# Reviewing a minibinder against a Sodalis glossinidius DUF1380 protein

The target is a DUF1380 domain-containing protein from Sodalis glossinidius, or possibly one domain of it.

Target sequence: MALEVLMYGTIKAISERLFHAYGGDEPLAVLIWDRPAIADIGRDDHVTDEEVLTVLEYIGSLPISLYRDAGINREGVEEMIYETIARRRRSVTVDAGMLESVLHLAASVLDSNTPEDMDAETRSGHLAIAVLVKVLHTCRPPPGGRQYSGG

Starting minibinder, 93 residues: MDDPRSTLGTRPRPPAYVAALVRRVFAQMERIMARVAEGETEENLEFAFHVYINVKGGLRVLRHQGVVYTPEQAAAIDRFEAFMADLERRRAA

The predicted pose of the binder on its target:
Amino acid sequence: MALEVLMYGTIKAISERLFHAYGGDEPLAVLIWDRPAIADIGRDDHVTDEEVLTVLEYIGSLPISLYRDAGINREGVEEMIYETIARRRRSVTVDAGMLESVLHLAASVLDSNTPEDMDAETRSGHLAIAVLVKVLHTCRPPPGGRQYSGG
Amino acid sequence: MDDPRSTLGTRPRPPAYVAALVRRVFAQMERIMARVAEGETEENLEFAFHVYINVKGGLRVLRHQGVVYTPEQAAAIDRFEAFMADLERRRAA
């Protein structure tokens, strides 16, 4: 089965996919974007591990034909980092009641995971929920707050 | 508008590198518009928006290197940005 997209994953997962897709004697050229390469480019912007992995995952999602036609160069990776930072660090205004409902559901799903199965993404999710719950508590109206009705 | 806290694209580049990047960025803008003109298929839009990432990165570098565009080049950039803004608006509907 021939590869149609680039790859993102652990070295174990990638190696398994290569062995499945190619015979053991098939010569290949391999080009690597890795965590250190992305982190170095974004060092002075203080990229987080999550931002680095987001860029790597995007690269790994590209069709091979698109990569061969358009490539991935340093300026493109710089822009991927720039856009990732812009998207992940932006502020939004949301309805507190809707946010509370979503957080409650998300916490329920995360609580069904065992500690042994907790990966970095799940741990990040627990941390994000804790932060947002704290924000909701500080933004609650005072006791006796009035009910707002549109005009 | 560039985030003033970002350092991406700010490191000095050799003049020959900058000249080559100018040529590549303008060529990429034309490739995007030509590909979309062939049809707004999923494949062509994926090409356009990915190559647009390369264009934005290149333009950021050129901006930080202090490149002064000719009036024709500046107009071409404005037309391209309007083209992409229109495409994005129509596809978001």

The site is mostly helical and strongly acidic. Target D44, D45, D69, E75, E78, E79 and E83 lie among the hydrophobic and aromatic I41, Y58, L66, I81 and Y82, with a short loop running from G71 to N73. The binder meets it with an N-terminal loop and two helices.

All structures and binding effects described here come from prediction, not experiment. Each round is compared with the reference, the best design up to that point.

## Round 1: T7A and E46Q

The pair gives a predicted gain and becomes the reference. In the binder's loop, A7 gives up threonine's side-chain hydrogen bond to target D45 but keeps the backbone one. On helix 2, Q46 only grazes target P63 and L66, where glutamate rested. These contacts do not explain the gain, though removing a negative charge may suit so acidic a site.

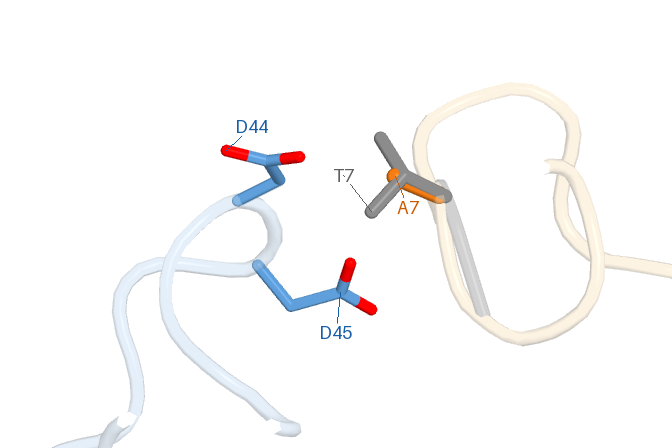
T7A beside target D44 and D45, with the old side chain gray, the new one orange and target residues blue. In every panel, a dashed line is a polar contact in that particular model; the text follows the consensus of the predictions, so the two can differ.

## Round 2: S6G and Q65N

The result is a large predicted loss. Binder S6 hydrogen-bonds to target D45 and leans on Y82, whereas glycine offers just a backbone bond to D45. Binder D3 also lets go of target Y82. Position 65 has no lasting contact in either form, so a loosened loop is the likelier cause.

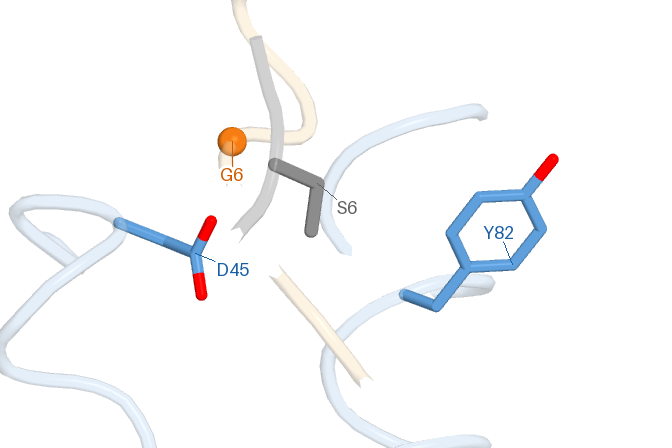
S6G with target D45 and Y82.

## Round 3: M1F and N54Q

These substitutions are predicted to be beneficial and are carried forward. On helix 2, N54 hardly reaches the target, while the longer Q54 hydrogen-bonds to target N73 and the backbone of A70 and G71. Binder F1 adds a backbone bond to target Y82. Glutamine's reach is a plausible explanation, but neither change is tested alone.

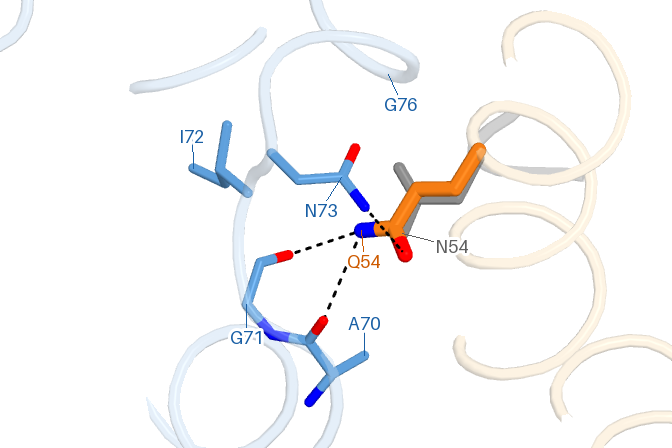
N54Q with target A70, G71, I72, N73 and G76.

## Round 4: L8Y and K56Y

A large predicted loss follows. Binder L8 sits in a patch that includes target I41, I81 and Y82, and tyrosine leaves both isoleucines to hydrogen-bond with E79. On helix 2, Y56 still touches target E79 but lacks lysine's salt bridge to E83. Either the poorer hydrophobic fit or the lost charge could be responsible.

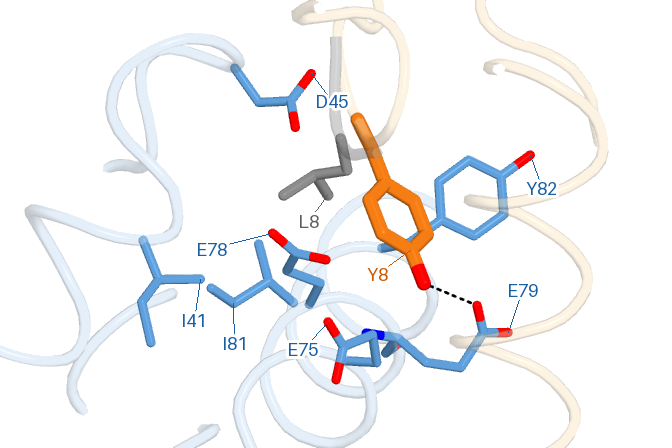
L8Y with target I41, D45, E79, I81 and Y82.

## Round 5: G57R and R60V

This pair is predicted to be strongly deleterious. On helix 2, V60 abandons arginine's salt bridge to target E79 and its contact with Y82. Binder R57 takes up both partners, but binder I53 loses target Y58 and binder Q54 loses target G76. A bulky residue replacing glycine may disturb how the helix sits.

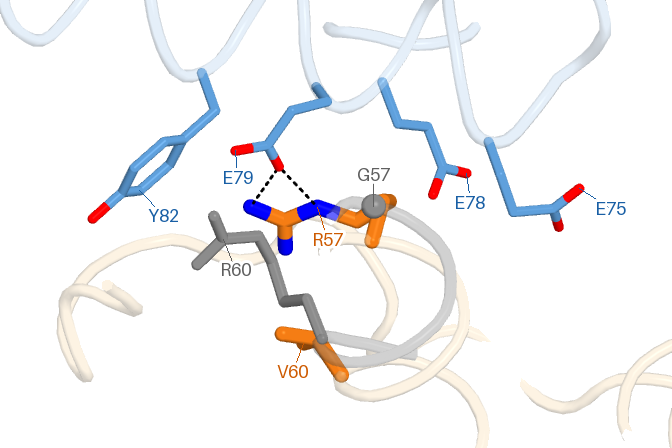
G57R and R60V with target E75, E78, E79 and Y82.

## Round 6: A7R and I53F

The combination is predicted to be neutral, so the reference stands. Binder R7 repeats alanine's contacts with target D44 and D45. On helix 2, F53 stays against target Y58 and E79 and trades G76 for M80 and E83. Elsewhere, binder K56 gains a salt bridge to target E79, and binder Q54 loses its bond to target N73.

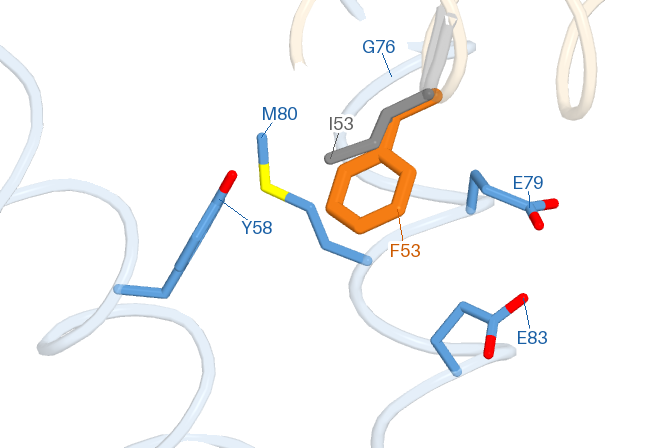
I53F with target Y58, G76, E79, M80 and E83.

## Round 7: A7R and I53K

A predicted gain makes this the new reference. Binder K53 lies along target Y58 and E79, as isoleucine does, and adds a salt bridge to E83. The shifts at binder K56 and Q54 recur. Only position 53 differs from round 6, so lysine earns the advantage over phenylalanine, probably by combining a nonpolar stem with a charged tip.

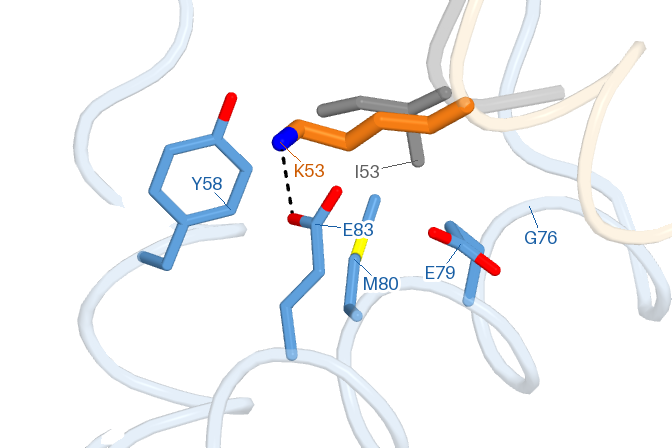
I53K with target Y58, G76, E79, M80 and E83.

## Round 8: R35N and F47Y

Predicted binding is essentially unchanged, and neither substitution is kept. On helix 1, N35 drops the salt bridge to target D69. On helix 2, Y47 retains target D69 and A70 but leaves L66. Binder R31 still pairs with that aspartate, which may make R35 dispensable.

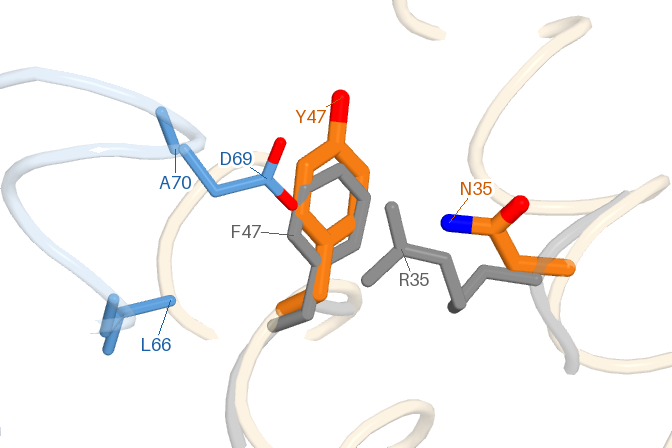
F47Y and R35N with target L66, D69 and A70.

## Round 9: R7T and K53I

Restoring these starting residues brings a large predicted loss. Binder T7 recovers its side-chain bond to target D45, but I53 cannot pair with target E83, and binder K56 loses its bridge to target E79. The hydrogen bond apparently cannot compensate for removing two positive charges.

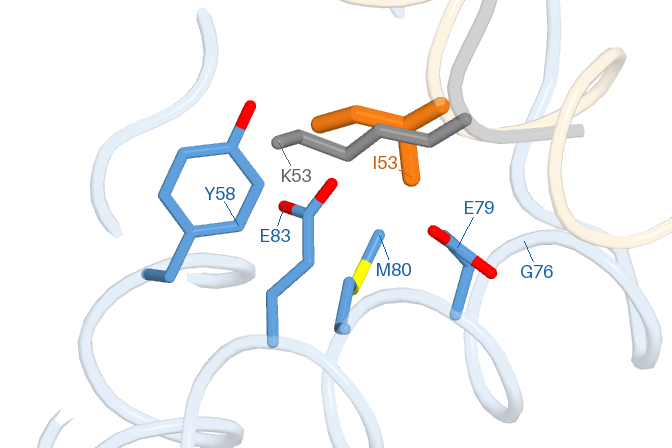
K53I with target Y58, G76, E79, M80 and E83.

## Round 10: H50W and K53Q

Together these are predicted to be deleterious. On helix 2, W50 keeps histidine's bond to the target G71 backbone and spreads over Y58, L62, L66 and M80. Binder Q53 hydrogen-bonds to target Y58 and E83 in place of the salt bridge. Lost charge would fit rounds 7 and 9, though tryptophan's bulk may contribute.

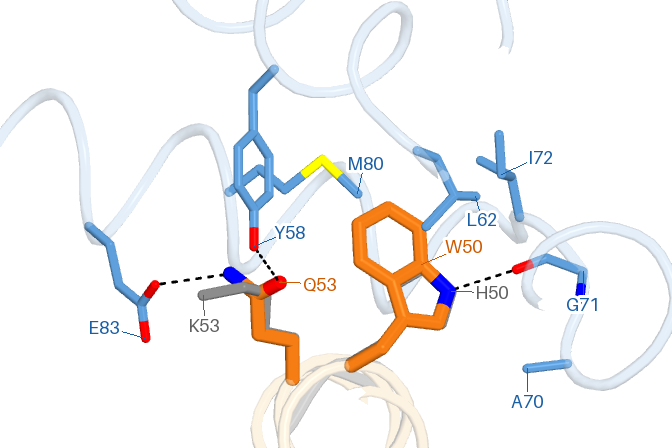
H50W and K53Q with target Y58, L62, G71, M80 and E83.

## Round 11: L21E and R24L

The predicted effect is neutral, and the reference stays. On helix 1, E21 puts a negative charge beside target E75, and L24 gives up the salt bridge to it. Both look unfavorable, so the contacts leave the outcome unexplained. This part of the helix may simply contribute little.

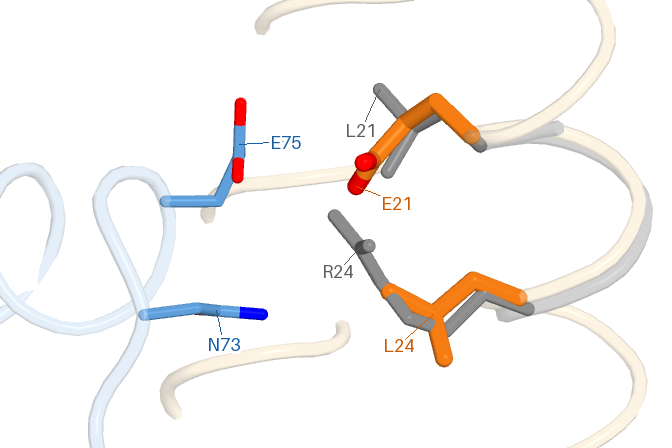
L21E and R24L with target N73 and E75.

## Round 12: L8F and R11Y

This round yields a predicted loss. In the binder's loop, F8 keeps all of leucine's partners and adds target G42. Binder Y11 replaces a like-charge approach to target R74 with a hydrogen bond, but forfeits salt bridges to D40 and D44. Those bridges may matter more, although a cost from the larger F8 cannot be excluded.

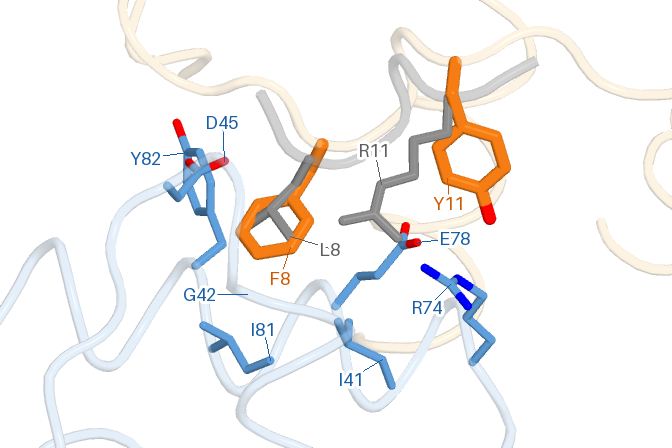
L8F and R11Y with target I41, G42, R74, I81 and Y82.

## Round 13: L21R and G58N

The predicted loss is large. Binder R21 forms salt bridges to target E75 and E78, and binder N58, on helix 2, hydrogen-bonds to the same E75. Meanwhile, binder Y17 loses its bond to that glutamate, and binder L8 slips off target D45. Crowding where glycine left room may outweigh the new interactions.

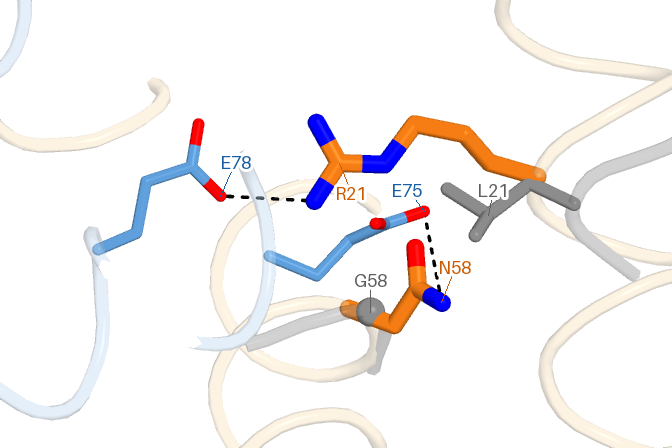
L21R and G58N with target E75 and E78.

## Round 14: D2S and L21A

These substitutions are predicted to be neutral and are not retained. Binder position 2 only brushes target Y82 in either form, and binder A21 loses leucine's contact with target E75. As in round 11, the leucine appears dispensable.

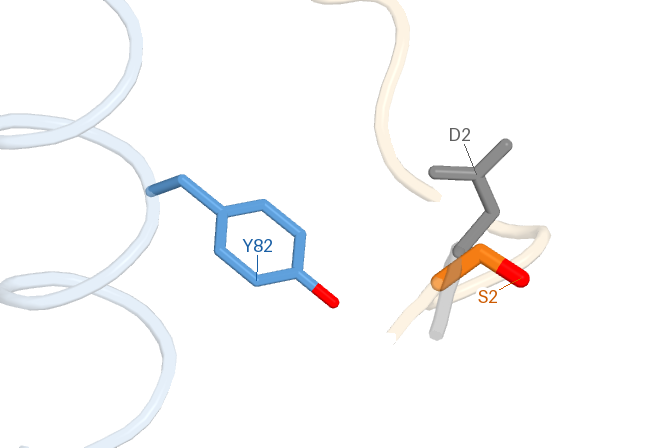
D2S with target Y82.

## Round 15: R60K and V61I

The pair is predicted to be deleterious. On helix 2, K60 preserves the salt bridge to target E79 and the contact with Y82, while I61 sits more closely against target E75 and E78 than valine does. Nothing in these contacts clearly accounts for the loss.

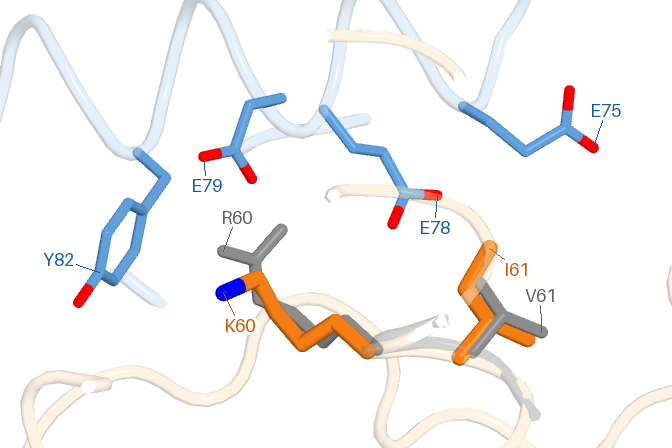
R60K and V61I with target E75, E78, E79 and Y82.

## Round 16: F1Y and Q54Y

A large predicted loss results. Binder Y1 gains a backbone bond to target Y82. Binder Y54 keeps the bond to the target G71 backbone but loses the one to A70. Nearby, binder H50 exchanges its bond to target G71 for one to Y58, and binder F47 leaves target A70. The ring at 54 seems too bulky for this arrangement.

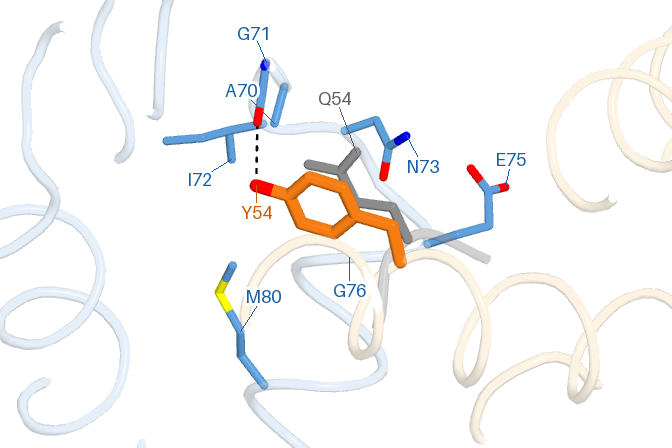
Q54Y with target A70, G71, N73 and G76.

## Round 17: F1M and H50K

This combination is predicted to be strongly deleterious. The variant cannot be placed reliably on the target, so its contacts are unknown. In the reference, binder H50 touches target L66 and bonds to the G71 backbone. Earlier designs accommodate M1, which makes K50 the stronger suspect.

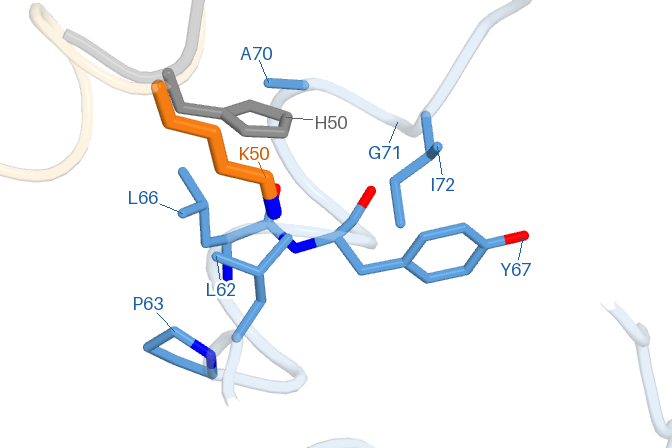
H50K, with the variant overlaid on the earlier design's pose, near target L62, L66, A70 and G71.

## The resulting design: M1F, T7R, E46Q, I53K and N54Q

The round 7 design is the best overall, with a large predicted gain over the start and a confidently modelled interface.

Final sequence: FDDPRSRLGTRPRPPAYVAALVRRVFAQMERIMARVAEGETEENLQFAFHVYKQVKGGLRVLRHQGVVYTPEQAAAIDRFEAFMADLERRRAA

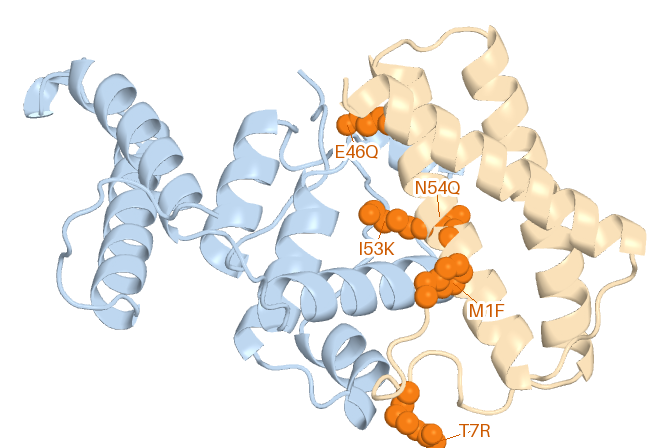
The final complex, with the target pale blue, the binder pale orange and side chains that differ from the start as orange spheres.

## What this target wants from a binder

The predictions favor well-placed positive charge, although paired substitutions leave most individual roles inferred. The clearest case is binder K53 reaching target E83, with binder K56 and R60 alongside it at target E79. In the binder's loop, they favor serine at 6 for target D45, leucine at 8 for the target I41, I81 and Y82 patch, and arginine at 11 for target D40 and D44. Against the target backbone around G71, they prefer medium-sized hydrogen-bond donors, binder H50 and Q54.

Binder positions 2, 21, 24, 35 and 47 tolerate some change. The predictions argue against replacing the binder's glycines at 57 and 58, putting large rings at 8, 50 or 54, placing lysine at 50, or stripping charge from 11, 53, 56 or 60. Extra contacts, even salt bridges, do not ensure a predicted gain when they displace existing ones.